Designing a minibinder against 7,8-dihydroneopterin aldolase

The target is a bacterial 7,8-dihydroneopterin aldolase, an enzyme of folate biosynthesis. The site combines a short helix, strand residues and neighbouring loops, one of them rich in proline.

Target sequence: MTDRLLLDDVRFYGQHGVTPAEREVGAWYSVDAELGIDLSAACVSDDLAATIDYHRVAQRIVEIGTGPPVNLIERLAGMIAESLLREFPARDVRVRVRKLTPPLGFIGTPGVELMRTR

Starting binder, 93 residues: GDEEMEAFVSGVLAAAPKMKTEEDFEEFVFLMFENLEFMAEEEAKAARAAGGSEEDAKAIREKYEKKGKEVKKELEAKFAETQKKLAEEAKKQ

Co-folded model of the target and the binder:
Amino acid sequence: MTDRLLLDDVRFYGQHGVTPAEREVGAWYSVDAELGIDLSAACVSDDLAATIDYHRVAQRIVEIGTGPPVNLIERLAGMIAESLLREFPARDVRVRVRKLTPPLGFIGTPGVELMRTR
Amino acid sequence: GDEEMEAFVSGVLAAAPKMKTEEDFEEFVFLMFENLEFMAEEEAKAARAAGGSEEDAKAIREKYEKKGKEVKKELEAKFAETQKKLAEEAKKQ
């Protein structure tokens, strides 16, 4: 079965990038995450212990996103995916990172989407 | 809100010495406006959700736009100061 826990549009302000403007002025980011987990038990038991607490997932994404800056949104997405797989009982994750306020007007919302399995 | 807006622009102005090239200046200004516009829209959405009018939302957007224009003028002045300092340092070499 392919049950998934979904979080959409987890937002944070971060200073990721390579230019002085990206590093000093910063940008807003949006992260979508899907965590693969069998939800059958939680659907019956109504027990938080039988699922992944999405509040904690969101908190973790924000902690990483507001942590030490990185150069690439690919690196940021990779760090988030790695942490979610390591720290939560997910069999797989899909992570999409979008930079909502990019430094140039040529691109609306550049982004990356990664999939990782345990 | 006003505190978040002021903290953001204060940070931008403090980082102004990092604007070493015309491209840096252009990116600082562009990103500053993009972030202010994003913050304005988030604040406007919250005001509408709390029962505010479309005119309340427009006032919020105007507040952020006005602040951005004020800060842009300050960034222009600070960019000129940085260029002068870099020219002075180059003469010492």

All structures and binding effects described here are computed predictions, not measurements.

The binder's first helix lies against target Tyr13, Glu24 and Val25. Its second runs from target Thr19 and Ala21, past the loop around Pro103, to Trp28 and Arg11. Each round edits the current lead, initially the starting design. Edited residues always belong to the binder, and the residues they touch belong to the target.

Round 1 changes Phe30 to Glu. The phenylalanine, in the second helix, rests on target Pro103, Leu104 and Gly105. Here is what the edit does: it leaves predicted affinity about unchanged, so the lead stays. Glu30 touches only Pro103, while binder Met19 takes up contacts that binder Phe28 loses. The ring's wider coverage of the loop seems dispensable.

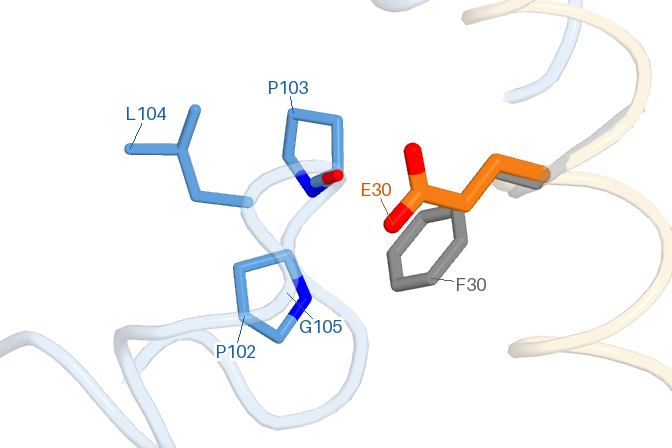
Phe30 to Glu beside target Pro102 to Gly105, with the old side chain gray, the new one orange and target residues blue. In every panel, a dashed line is a polar contact in that particular model; a bond that most other predictions lack is treated as absent in the text.

Round 2 changes Glu27 to Tyr. This second-helix glutamate hydrogen bonds to target Thr19 and lies against Ala21. Set against the current lead, the variant is indistinguishable in modelled binding and is not kept. Tyr27 reaches Glu22 and Pro103 and hydrogen bonds to the Pro103 backbone, but loses the bond to Thr19. The gains and losses may simply cancel.

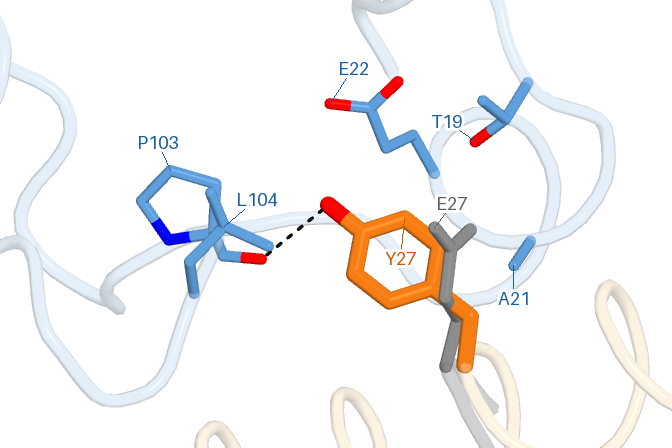
Glu27 to Tyr near target Thr19, Ala21, Glu22 and Pro103.

Round 3 changes Lys18 to Ala in the first helix, where the lysine forms a salt bridge with target Glu24. What this does, basically, is leave predicted binding as it was, and the lead stands. Ala18 only grazes Pro20 and Glu24, and binder Asn35 gains a hydrogen bond to Thr101. The bridge may be worth little because water competes for both charges.

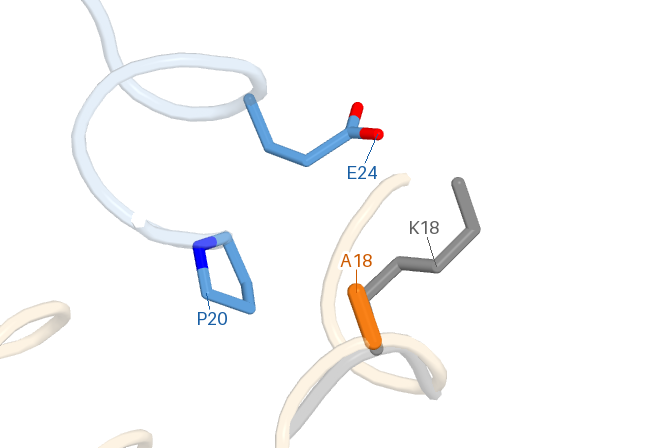
Lys18 to Ala near target Pro20 and Glu24.

Round 4 changes Glu42 to Phe. The glutamate, further along the second helix, forms a salt bridge with target Arg11. With this edit, predicted binding suffers, and the variant is dropped. Phe42 finds no lasting contact with the target. This bridge appears to matter more than the one at position 18, and a neutral ring cannot supply its negative charge.

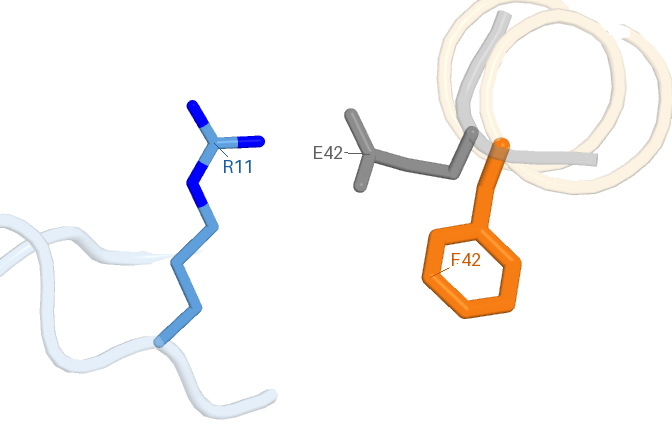
Glu42 to Phe near target Arg11.

Round 5 changes Phe8 to Ile and Leu31 to Pro. Phe8, in the first helix, touches target Tyr13 and Val25; Leu31, in the second, sits among Ala21, Glu22, Val25 and Pro103. The pair is predicted to bind far more loosely than the current lead and is discarded. No reliable bound arrangement emerges. Proline lacks the backbone NH that a helix needs, making it the natural suspect, although losing the Phe8 ring may also contribute.

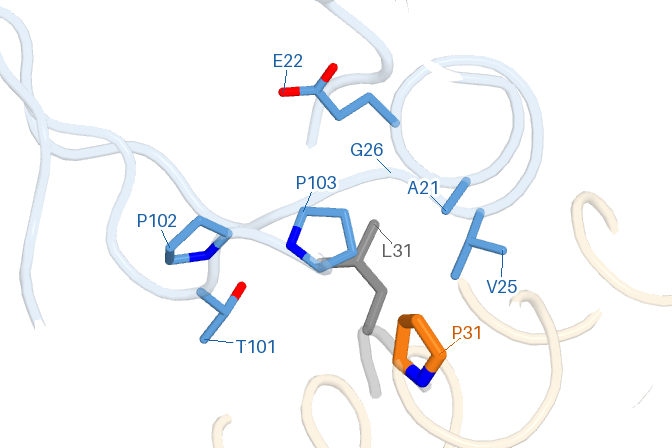
Leu31 to Pro among target Ala21, Glu22, Val25 and Pro103.

Round 6 changes Phe28 to Tyr and Leu31 to Phe. Phe28 lies against target Pro20, Ala21, Glu24 and Val25, sharing Ala21 and Val25 with Leu31. Predicted binding after these edits is much weaker, so neither is kept. The binder cannot be placed on the target with confidence. Adding a hydroxyl and a bulky ring may overcrowd this largely nonpolar patch.

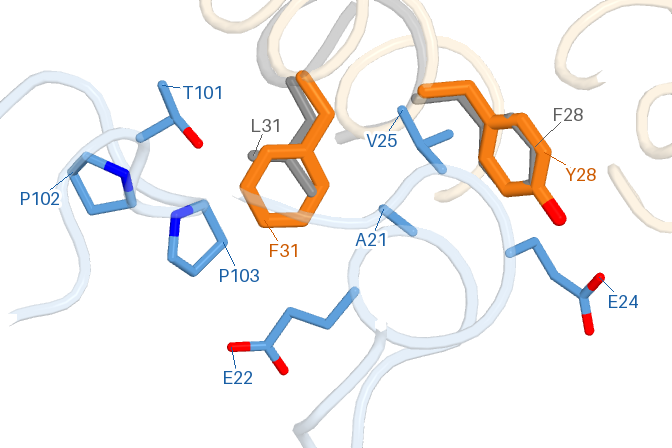
Phe28 to Tyr and Leu31 to Phe near target Ala21, Glu24, Val25 and Pro103.

Round 7 changes Lys18, the partner of target Glu24, to Met. The effect on this binder is that predicted affinity stays about level, and the lead is retained. Met18 lies against Glu24 without a salt bridge. Together with the alanine result, this suggests that position 18 needs neither charge nor length.

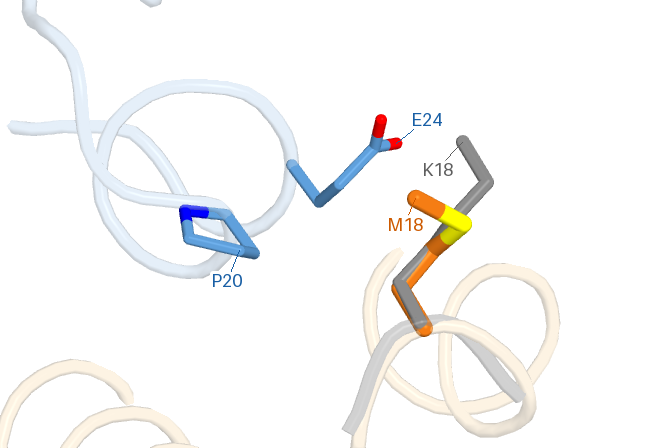
Lys18 to Met near target Pro20 and Glu24.

Round 8 changes Lys18 to Val and Leu31 to Phe, altering the bridge to target Glu24 and the side chain between Val25 and Pro103. Compared with the current lead, the variant is inferior in computed binding and is set aside. Val18 still touches Glu24, and Phe31 keeps the leucine's partners while adding Pro102, so the contacts do not explain the loss. The tolerance of position 18 casts suspicion on Phe31, though valine is also a poor helix former. The larger drop in round 6 hints that Tyr28 does harm of its own.

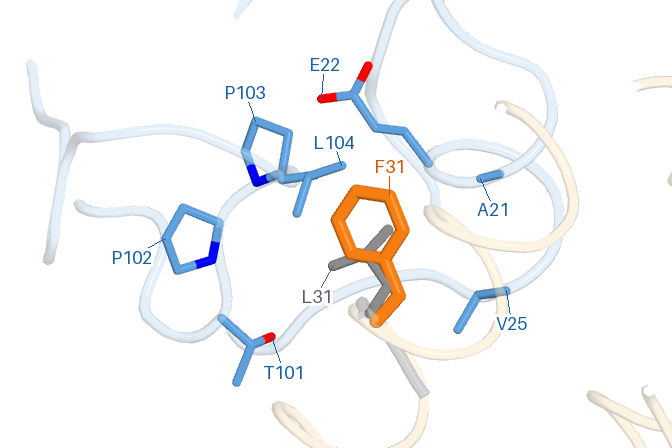
Leu31 to Phe among target Ala21, Glu22, Val25, Pro102 and Pro103.

Round 9 changes Glu34, a second-helix residue resting on target Thr101, to Thr. In essence, this leaves predicted binding where it was, and the lead is unchanged. Thr34 keeps the contact with Thr101, which apparently requires no long, charged side chain.

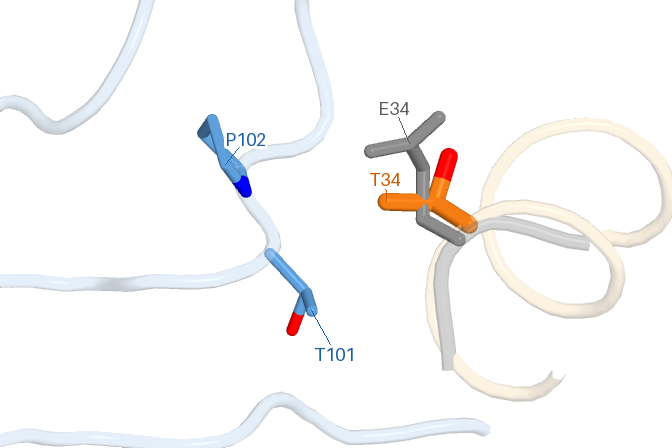
Glu34 to Thr beside target Thr101 and Pro102.

Round 10 changes Gly11 to Met and Glu34 to Ser. The glycine, in the first helix, has no stable target contact, while the glutamate touches Thr101. For this pair, predicted binding improves, and the variant becomes the current lead. Met11 settles on Val25, and Ser34 only brushes Thr101 and Pro102. Binder Met19 gains Pro20, Ala21 and Glu24, while binder Phe28 gives up Pro20 and Glu24 and Phe8 leaves Tyr13. Methionine plausibly adds nonpolar burial and steadies the helix, but neither edit is tested alone, so the credit stays with the pair.

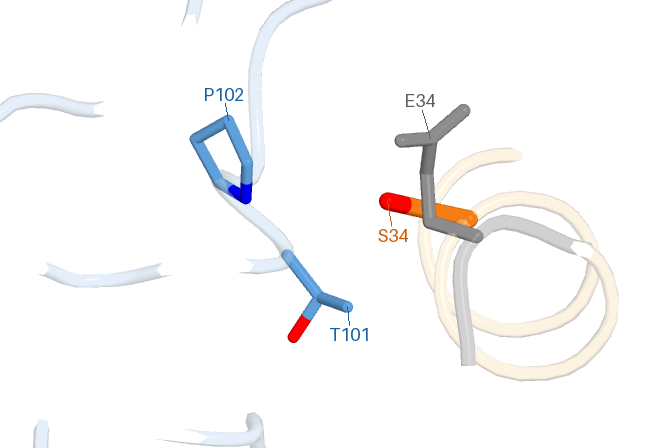
Glu34 to Ser beside target Thr101 and Pro102.

Round 11 changes Glu27 to Leu. In the current lead, the glutamate hydrogen bonds to target Thr19, touches Ala21 and Pro103, and sits near the like charge of Glu22. This variant is probably indistinguishable from the lead in modelled binding and is not adopted. Leu27 touches Thr19, Ala21 and Pro103. Relief from repulsion may offset the lost hydrogen bond.

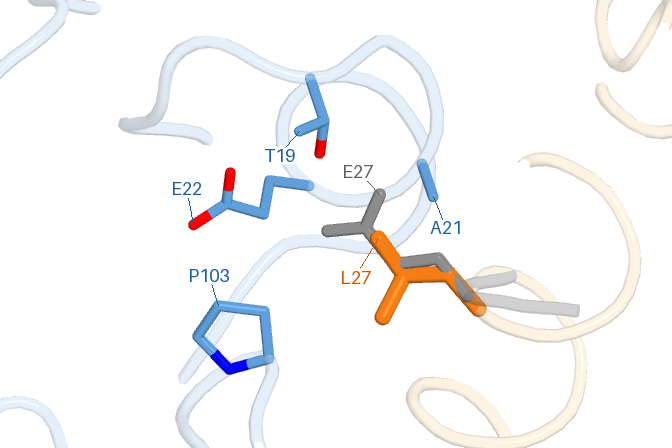
Glu27 to Leu near target Thr19, Ala21, Glu22 and Pro103.

Round 12 changes Glu27 to Gly and Met32 to Glu, both in the second helix. Glu27 holds its bond to target Thr19, and Met32 only skims Val25. Binding after the pair is predicted to be far weaker, and both edits are dropped. The complex has no dependable structure. Glycine may loosen the helix, and Glu32 may put a charge in nonpolar surroundings; either could be responsible.

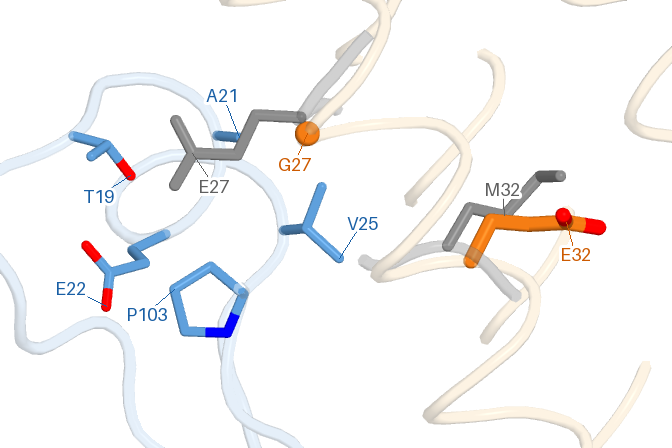
Glu27 to Gly and Met32 to Glu near target Thr19, Ala21, Val25 and Pro103.

Round 13 changes Phe8 to Val and Asn35 to Asp. Phe8 rests on target Val25, and Asn35, in the second helix, hydrogen bonds to the Gly26 backbone. Here is what the pair does: it sharply lowers predicted affinity, and the lead stays. Val8 and binder Met11 both shift from Val25 to Tyr13. Asp35 touches Trp28 and bonds to Tyr13 and Thr101 instead of Gly26. Uncovering Val25 may be costly, as may losing the asparagine amide, which can donate a hydrogen bond where aspartate cannot.

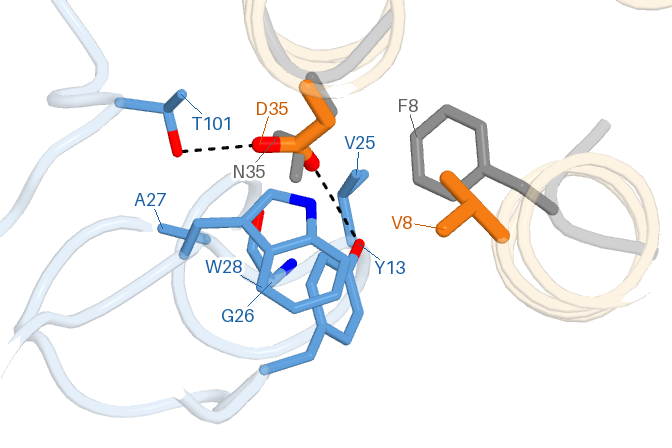
Phe8 to Val and Asn35 to Asp near target Tyr13, Val25, Gly26, Trp28 and Thr101.

Round 14 changes Asn35 to Ser and Glu42 to Arg, replacing the partners of target Gly26 and Arg11. Measured only by prediction against the current lead, the variant binds far less well, and it is rejected. Ser35 hydrogen bonds to Tyr13 instead, and Arg42 merely grazes Trp28. Losing the bridge probably hurts, as in round 4, and a positive charge near Arg11 or the missing Gly26 bond could deepen the loss.

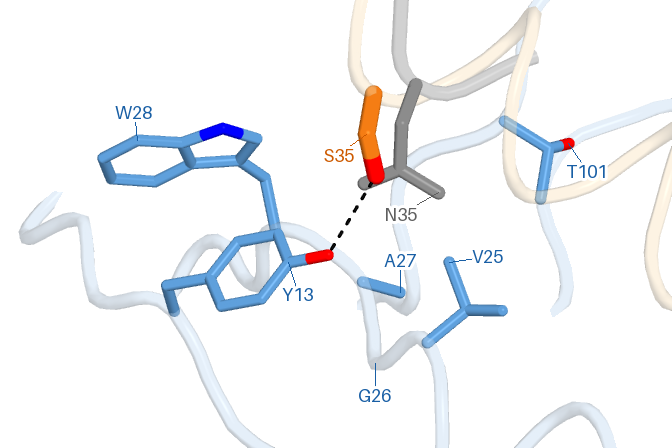
Asn35 to Ser near target Tyr13, Gly26 and Thr101.

Round 15 changes Phe30 to Glu, now alongside Met11 and Ser34. The ring again covers target Pro103, Leu104 and Gly105. What the edit does here is boost predicted binding, and it is carried forward as the current lead. Glu30 touches only Pro103, but binder Leu31 reaches Pro102, and binder Ser34 rests on Thr101 and hydrogen bonds to the Pro102 backbone. With serine at 34, removing the ring may let the loop settle closer. The same edit was neutral in round 1, so its value seems to depend on its neighbours.

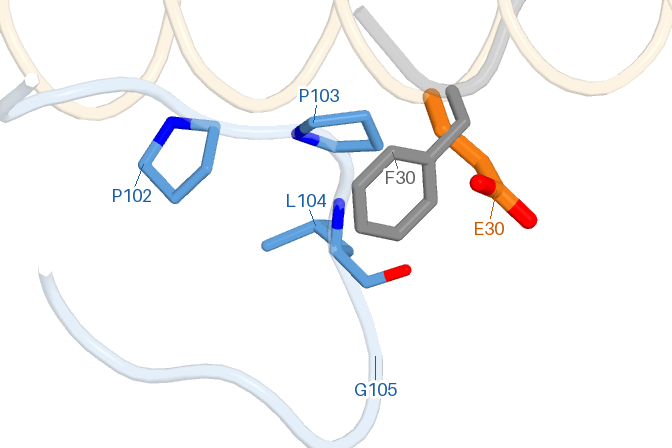
Phe30 to Glu beside target Pro102, Pro103, Leu104 and Gly105.

Round 16 changes Glu27 to Leu in this new lead, where the glutamate bonds to target Thr19, touches Ala21 and lies near Glu22. Predicted binding is essentially unaffected, and Glu27 stays. Leu27 touches Thr19, Ala21 and Pro103; binder Asn35 gains Thr101 while binder Leu31 loses Pro102. Again the exchange looks even.

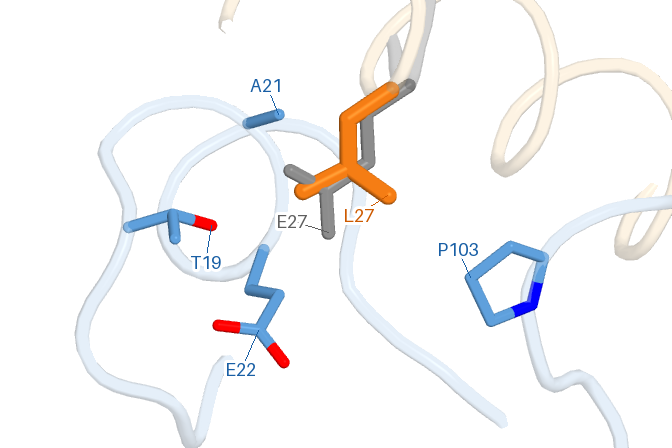
Glu27 to Leu beside target Thr19, Ala21, Glu22 and Pro103.

Round 17 changes Glu27 to Gln and Leu31 to Met. Glu27 bonds to target Thr19, and Leu31 touches Ala21, Glu22, Val25, Pro102 and Pro103. The prediction flags this pair as probably looser than the current lead, so it is not kept. Gln27 preserves the Thr19 bond, and Met31 loses Pro102, though binder Glu30 gains a backbone hydrogen bond with Leu104. Since position 27 accepts tyrosine and leucine, the likelier cause is a poorer fit of flexible methionine. Losing Pro102 cannot be the whole story, as round 16 tolerates that.

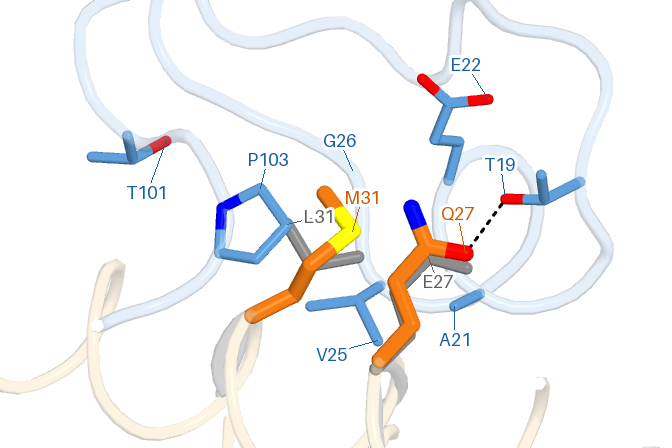
Glu27 to Gln and Leu31 to Met near target Thr19, Ala21, Val25 and Pro103.

The best design overall is the lead from round 15, carrying Gly11 to Met, Phe30 to Glu and Glu34 to Ser. It is predicted to bind far better than the start, with a confidently modelled interface.

Final sequence: GDEEMEAFVSMVLAAAPKMKTEEDFEEFVELMFSNLEFMAEEEAKAARAAGGSEEDAKAIREKYEKKGKEVKKELEAKFAETQKKLAEEAKKQ

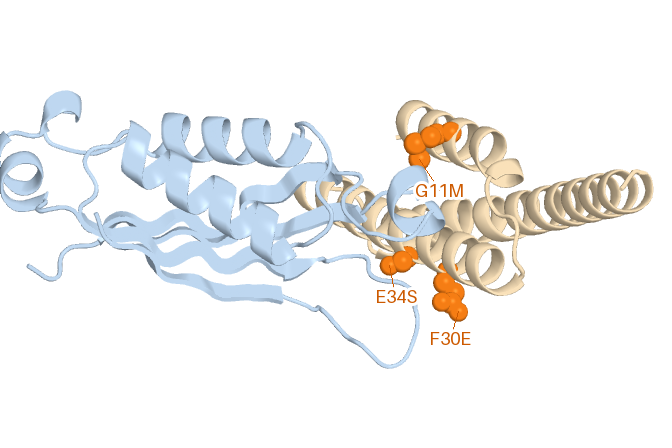
The final complex, with the target pale blue, the binder pale orange and side chains that differ from the start as orange spheres.

The predictions favor a nonpolar cluster over target Ala21 and Val25, built from binder Phe8, Met11, Met19, Phe28 and Leu31. Leucine appears to suit position 31, since every variant replacing it falls behind, though always with a second edit present. Beside the target's proline-rich loop, they favor Glu30 together with a small Ser34 that can bond to the backbone.

They also favor keeping an acid at binder position 42 facing target Arg11 and, less certainly, Asn35 bonded to target Gly26. Binder Phe38 covers target Arg11, Trp28, Leu100 and Thr101, but its importance is untested. Positions 18 and 27 are permissive, accepting charged and nonpolar side chains alike. The changes to avoid, with the caution that most are seen only in pairs, are proline or glycine in the second helix, smaller side chains at 8, extra bulk at 28 and 31, a charge at 32, and loss of the negative charge at 42.